# Designing a minibinder against a redoxin

How can a small helical protein grip a surface that mixes greasy and charged groups? The target, a redoxin from Methylococcaceae, presents tryptophan, proline and methionine among acidic and basic side chains and exposed backbone. A binder has to cover nonpolar patches without depriving polar groups of partners.

Every structure here, and every gain, loss or tie, is a computed estimate rather than a measurement.

Target sequence: MCKYFFICLLLLAANPSANAAEAGQTPPPCAAVDNKDTTVNFDAYKGKVLLIDFWATWCPPCKKSMPFLNNLRNQRVKEGFEILAINVDENSEDAKNFLKENPVDYTMAYDPNGDCPQKFAVKAMPSSYLVDKTGKIRLVHLGFRDEDESKIQEQVSHLLTE

Starting binder, 81 residues: MGREELERLVEKLVRESISPEKRYDEALEIFRRFAEKHGIPTTENRLRRIARFAGGLLFVDNPEKALEDFKEFAVEEFSKR

Backbone model:
């Protein structure tokens, strides 16, 4: 019997397309603009725990998460928790009309050209990024299910106490 | 035009792609080819939107409903000018 001990160690070429916004990295700069025509600046959130949330009106689980995220932000904002939502609808008026009927208290930025999801290498909707007080991404969360709520709350509490 | 073909491509994509990244990449290629085959005007940004929807399909409370929602979304996106 021939034993090919080298076959078990085929070096899988690591996919170099690693998400540029992975855990351990900083959020890449990108061109989303808030309601005051200000380009988002993730460095301005250093000293706070930040959740970056990518969403669109065509994304049902994105919309399902918004009441939970709004409640969590309002509960923890005085402890230094903020949410920055980046809307990626091709027409930002669709998002603005939705928000008239479904208001949130956290910061909203708009990126109809899709620069931010490209820079973050977003491959799924929704995607959210939990950033610690030093500006480092600690968690990348894909999708949204009811069971994710307690997990997100626990991670936010952990980063707030660091 | 080509709705049944589009729905079959969606079913095949979900059956054969298990990771969000692979599903995104395959969706992008499949739907670019579909649009080209049928002469449907589109943009890379629209194709990426469809692909990001596809990438998230298995990370939701009701994946069967999400698959049906994705089919309708894809049809709607290819109906735009």
């Amino acid at each position: 019997m021939c034993k090919y001990f080298f076959i078990c160690l085929l070096l899988l070429a690591a996919n170099p397309s690693a998400n540029a916004a992975e855990a351990g990295q900083t959020p890449p700069p990108c061109a989303a603009v808030d309601n005051k025509d200000t380009t988002v600046n993730f460095d301005a959130y250093k000293g706070k725990v930040l959740l970056i949330d990518f969403w669109a009106t065509w994304c049902p689980p994105c919309k399902k998460s918004m009441p939970f995220l709004n409640n969590l932000r309002n509960q923890r904002v005085k402890e230094g928790f903020e949410i920055l939502a980046i809307n990626v609808d091709e027409n930002s008026e669709d998002a603005k009309n939705f928000l008239k009927e479904n208001p949130v208290d956290y910061t909203m930025a708009y990126d109809p050209n899709g620069d931010c999801p490209q820079k973050f290498a977003v491959k799924a909707m929704p995607s959210s990024y939990l950033v610690d007080k030093t500006g480092k991404i600690r968690l990348v969360h894909l999708g949204f299910r009811d069971e994710d709520e307690s997990k997100i709350q626990e991670q936010v509490s952990h980063l707030l106490t660091e | 035009m080509g709705r049944e073909e589009l729905e079959r491509l969606v079913e095949k994509l979900v059956r054969e792609s298990i990771s969000p990244e692979k599903r995104y990449d395959e969706a992008l290629e499949i739907f670019r080819r579909f649009a080209e085959k049928h002469g449907i005007p589109t943009t890379e940004n629209r194709l990426r939107r469809i692909a990001r929807f596809a990438g998230g399909l298995l990370f939701v409370d009701n994946p069967e409903k999400a698959l049906e929602d994705f089919k309708e979304f894809a049809v709607e996106e290819f109906s735009k000018r």

Each round makes one or more swaps in the parent, the best design so far, and compares the variant with it. Swaps always refer to binder residues.

## Around the target's W58, E90 and Q118

Round 1. How does F73V alter the interaction with the target?

Prediction: The interaction is diminished. F73, on the binder's fourth helix, rests against the target's W58, whereas valine hardly reaches it. The shorter side chain probably leaves the tryptophan less well covered. The parent keeps F73.

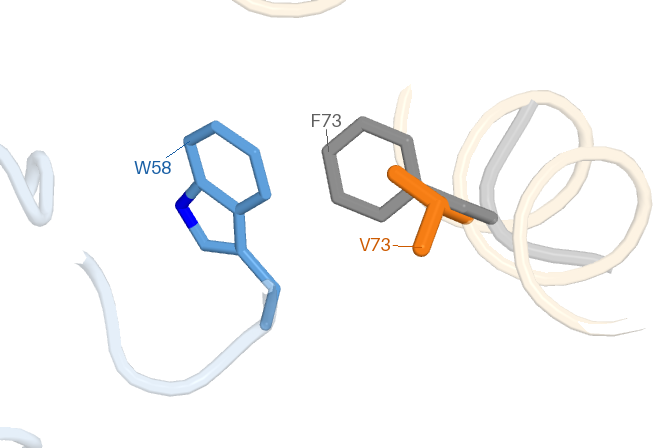
F73V beside the target's W58, with the old side chain gray, the new one orange and target residues blue. Here and below, any dashes link polar atoms that lie close in one sampled model; a bond that most other predictions lack is treated as absent in the text.

Round 2. Could Y24T+R49Q give the binder a tighter hold?

Prediction: No, a looser hold. On helix 2, Y24 lies against the target's K123, while threonine hydrogen-bonds to that residue's backbone. On helix 3, R49 contacts the target's W58 and forms a salt bridge with its E90; glutamine keeps only the W58 contact.

The binder's T43 and N45 pick up hydrogen bonds to E90, but its R52 loses contact with the target's M125 and a hydrogen bond to Q118. Neither swap can be blamed alone, and neither is kept.

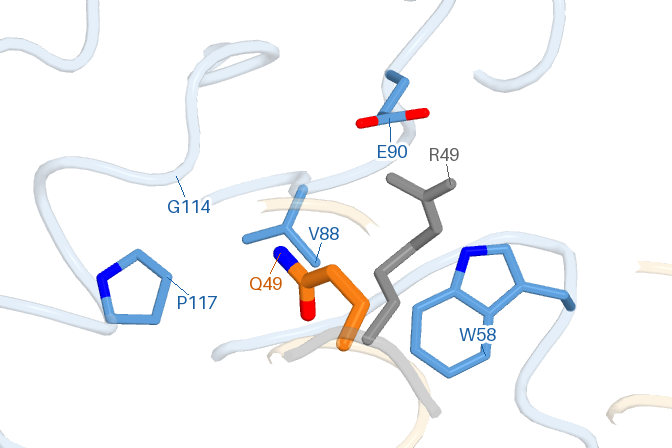
R49Q with the target's W58, V88 and E90.

Round 3. If only improved binders are worth making, does R48E qualify?

Prediction: It doesn't; binding is flat. R48, on helix 3, leans on the target's Q118 and hydrogen-bonds to it, while glutamate only grazes it. The binder's R52 also loses its bond to Q118, suggesting that these polar links add little. The parent stands.

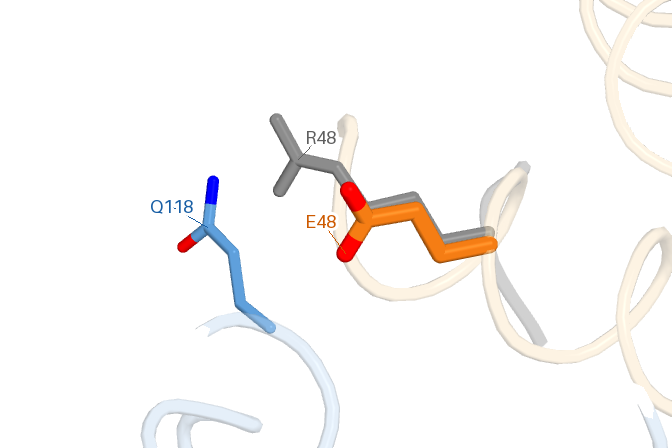
R48E next to the target's Q118.

## The binder's loop near the target's K64

Round 4. Does D61W make the binder stick better?

Prediction: No, it makes binding worse. The binder's D61 forms a salt bridge with the target's K64, touches R145 and hydrogen-bonds to the backbone of D146, despite that residue's like charge. Tryptophan instead lies against the target's P61 and K64 and makes a backbone hydrogen bond with F144.

The binder's F53 and R52 also slip off the target's P60 and M125, respectively. A bulky ring seems a poor replacement for an acid among basic neighbours, and D61 stays.

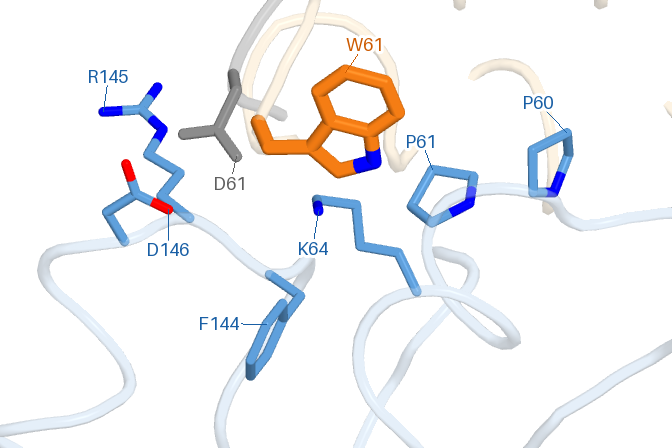
D61W among the target's P61, K64, F144, R145 and D146.

## The face of helix 3

Round 5. Does R49Y compromise binding?

Prediction: Yes, severely. Tyrosine still touches the target's W58 and E90 and adds a hydrogen bond to W58, but the salt bridge is gone. Further along the helix, R52 loses its M125 contact and its bond to Q118, and F53 leaves the target's P60. The rigid ring may keep the helix from seating properly. The swap is dropped.

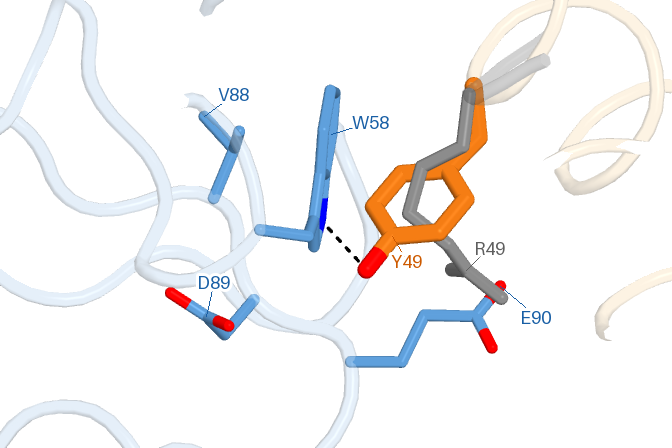
R49Y with the target's W58, V88 and E90.

Round 6. Would R46G+R52S bind less well than the parent?

Prediction: No, about as well. Glycine removes R46's salt bridge to the target's E90. R52 stretches across the target's P117, V122, K123 and M125, with hydrogen bonds to Q118 and the V122 backbone. Serine retains only the M125 contact, including the bond between their backbones.

Perhaps these arginines gain little overall, since confining a flexible, charged side chain has a cost. The parent is unchanged.

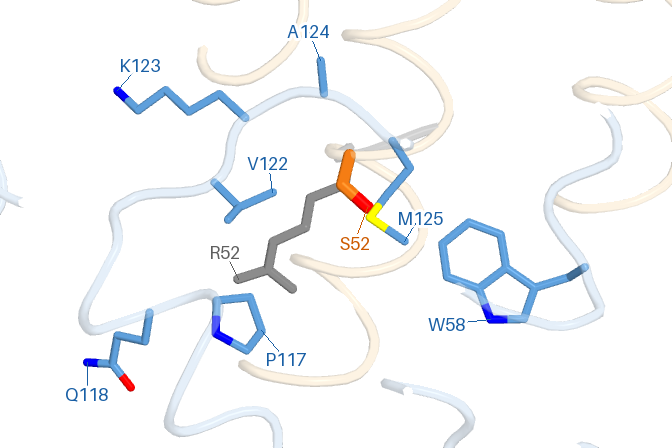
R52S with the target's P117, Q118, V122, K123 and M125.

Round 7. What does R49L+R52Y do to the interaction?

Prediction: The interaction is enhanced. Leucine gives up the salt bridge but still sits against the target's W58 and E90, and the binder's N45 now hydrogen-bonds to E90. Tyrosine covers the target's P117, V122 and M125 and preserves the backbone bond to M125, while shedding arginine's other hydrogen bonds and its K123 contact.

Both new side chains plausibly suit these largely nonpolar surfaces, though this round cannot divide the credit. The pair is carried forward in the new parent.

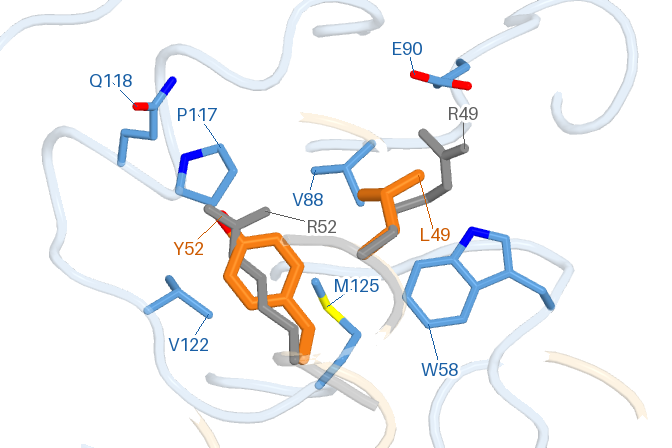
R49L+R52Y against the target's W58, E90, P117, V122 and M125.

Round 8. Could Y52R, with L49 left in place, tighten the hold?

Prediction: No, the hold loosens. Arginine regains the target's K123 and the hydrogen bond to the V122 backbone. Elsewhere, the binder's D25 pairs with K123 and its L58 bonds to R145, while F59 loses the target's G143.

This reversal isolates position 52: alongside L49, tyrosine is favored, probably because a ring covers proline, valine and methionine without burying a charge. Y52 stays.

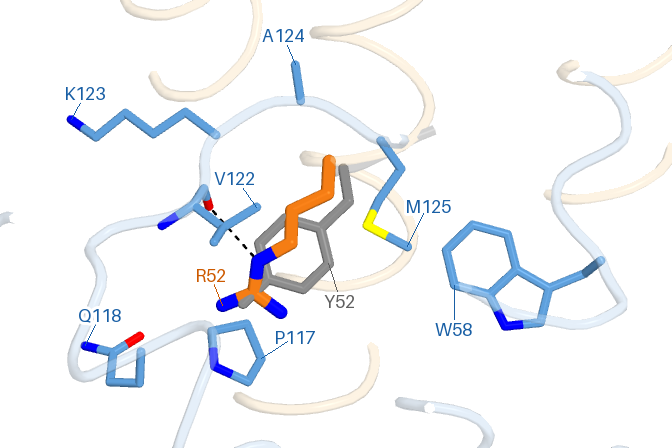
Y52R over the target's P117, V122, K123 and M125.

## Helix 4 and the loop before helix 2

Round 9. On a budget reserved for improvements, does A74V qualify?

Prediction: It qualifies; binding goes up. Neither alanine nor valine at this helix 4 position makes steady contact with the target, so the contacts do not explain the gain. Valine might firm up the binder's own packing next to F73. V74 joins the parent.

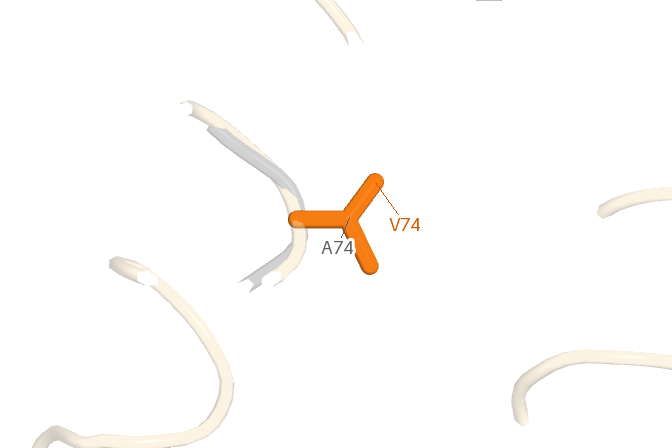
A74V, with no target residue close enough to be drawn.

Round 10. Does I18G help the binder stick?

Prediction: No, binding stays roughly where it was. Position 18 lies in a loop and has no lasting target contact as either isoleucine or glycine, which fits the neutral result. The parent retains I18.

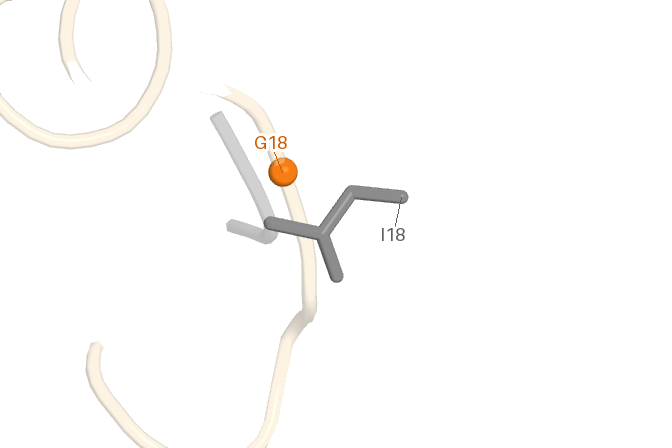
I18G, with no target residue near enough to show.

## Along the target's L142, W58 and K123

Round 11. Is binding compromised by F59D+F73M?

Prediction: Yes, it is. In the binder's loop, F59 covers the target's L142 and G143. Aspartate trades those contacts for a salt bridge with R145 and keeps the backbone bond to F144. Methionine at 73 still touches the target's W58.

Lost nonpolar cover at L142 is a plausible cause, but the methionine may share the blame. Both phenylalanines stay.

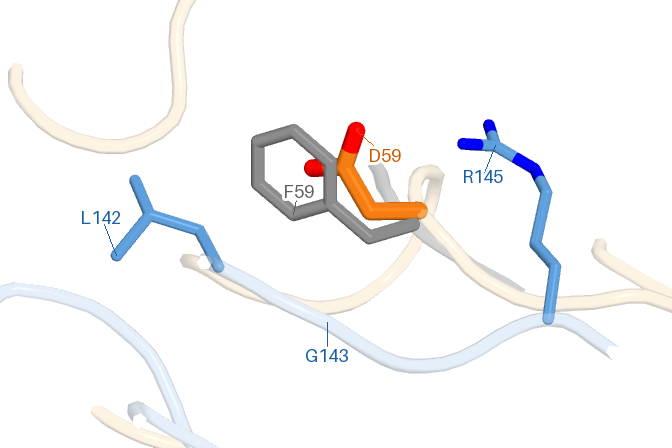
F59D near the target's L142, G143 and R145, with the old binder laid onto the new pose.

Round 12. Would G2S+F73H bind less well than the parent?

Prediction: Yes, less well. Position 2, near the start of the chain, stays clear of the target before and after. Histidine, a smaller and more polar ring than phenylalanine, still meets the target's W58. The binder's F59 loses the target's G143, but other contacts appear, including the salt bridge from its D25 to K123. The cause is unclear, and the pair is set aside.

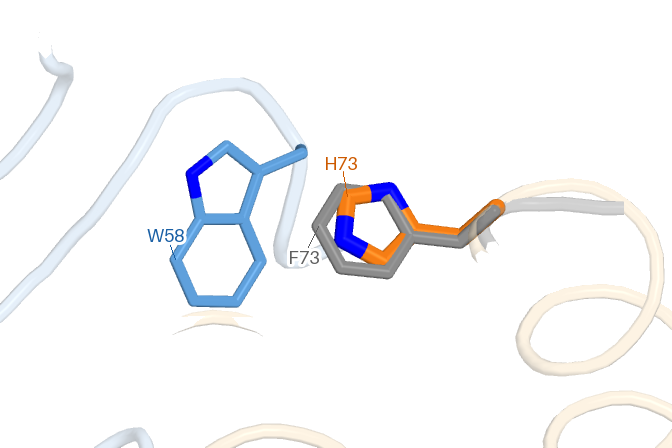
F73H from G2S+F73H, beside the target's W58.

Round 13. How does R48D+G55D change the interaction?

Prediction: It is greatly diminished, and no reliable bound arrangement emerges. In the parent, R48 touches the target's Q118, and G55, also on helix 3, just brushes its K123 and A124.

An acid at 48 was tolerated in round 3, so suspicion falls on G55D, which may force a charged side chain into a tight gap. It is not tested alone, however, and the new contacts are unknown. Neither swap is kept.

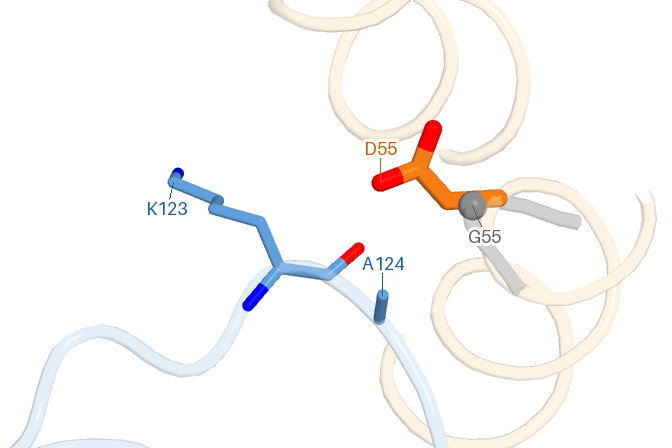
G55D near the target's K123 and A124.

Round 14. Could I18L+F73H give a tighter hold?

Prediction: No, a looser one. Leucine at 18, like isoleucine, has no steady target contact, and histidine stays against the target's W58. As in round 12, the binder's F59 loses G143 while its D25 gains K123. The swapped residues' own contacts offer no clear explanation, and the parent stands.

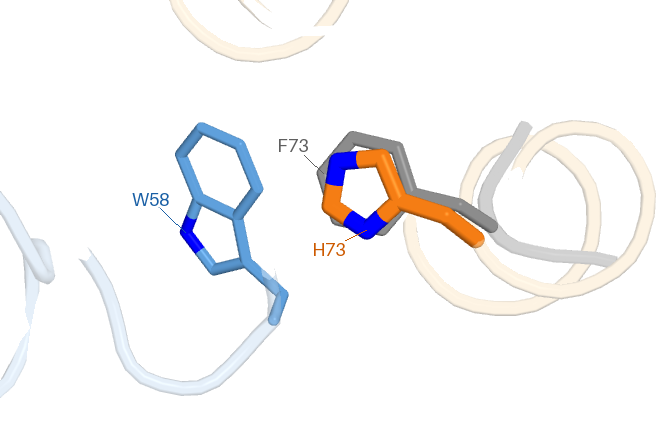
F73H from I18L+F73H, next to the target's W58.

Round 15. If a variant must improve binding to earn a place, does F73H alone qualify?

Prediction: It doesn't; binding is flat. Histidine maintains the contact with the target's W58, and this time the binder's F59 keeps G143. Its L49 also reaches the target's V88, and Y52 reaches K123.

Histidine alone therefore cannot account for the losses in rounds 12 and 14, which may depend on the accompanying swaps or the combinations. F73 is retained.

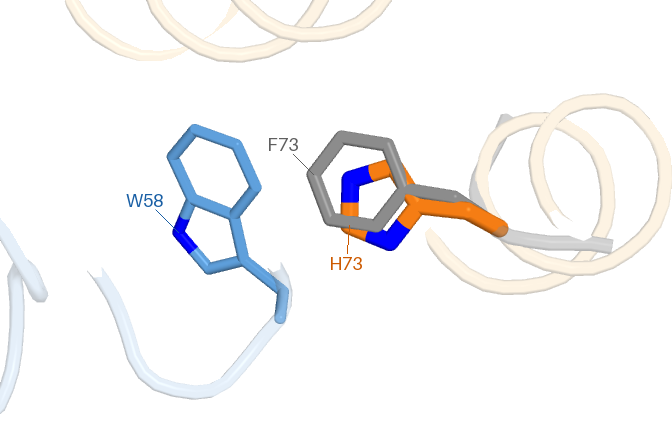
F73H alone, with the target's W58.

## The whole interface

The best design is the round 9 parent, carrying R49L+R52Y+A74V. It is predicted to bind better than the starting design, with a confidently modelled interface.

Final binder: MGREELERLVEKLVRESISPEKRYDEALEIFRRFAEKHGIPTTENRLRLIAYFAGGLLFVDNPEKALEDFKEFVVEEFSKR

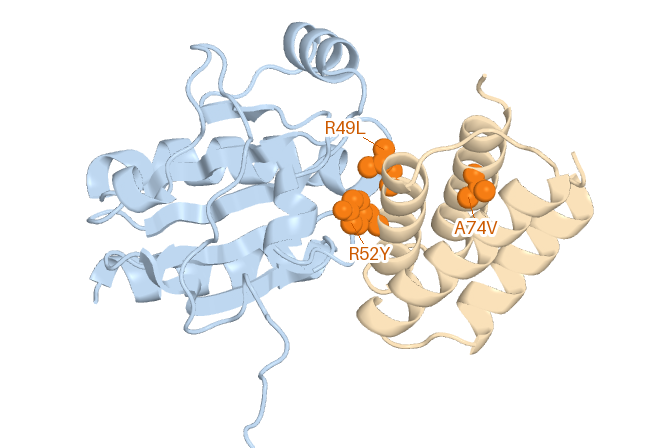
The final complex, with the target pale blue, the binder pale orange and the side chains that differ from the start as orange spheres.

## What this target wants from a binder

The predictions favor nonpolar cover for the target's W58, supplied by the binder's L49, F53 and F73. Position 73 seems to need reach: histidine alone is tolerated, but valine is not. At 49, leucine works alongside Y52, whereas tyrosine is strongly disfavored in the starting design. At 52, tyrosine is preferred to arginine over the target's P117, V122 and M125, with the backbone bond to M125 preserved.

In the loop, the predictions favor keeping an acid at 61 near the target's K64 and, less certainly, phenylalanine at 59 over L142. Away from the contact surface, they prefer valine to alanine at 74. The arginines at 46 and 48 appear dispensable.

They argue against tryptophan at 61 and against aspartates at 48 and 55 together, making glycine the cautious choice at 55. Extra hydrogen bonds or salt bridges do not by themselves signal stronger predicted binding here.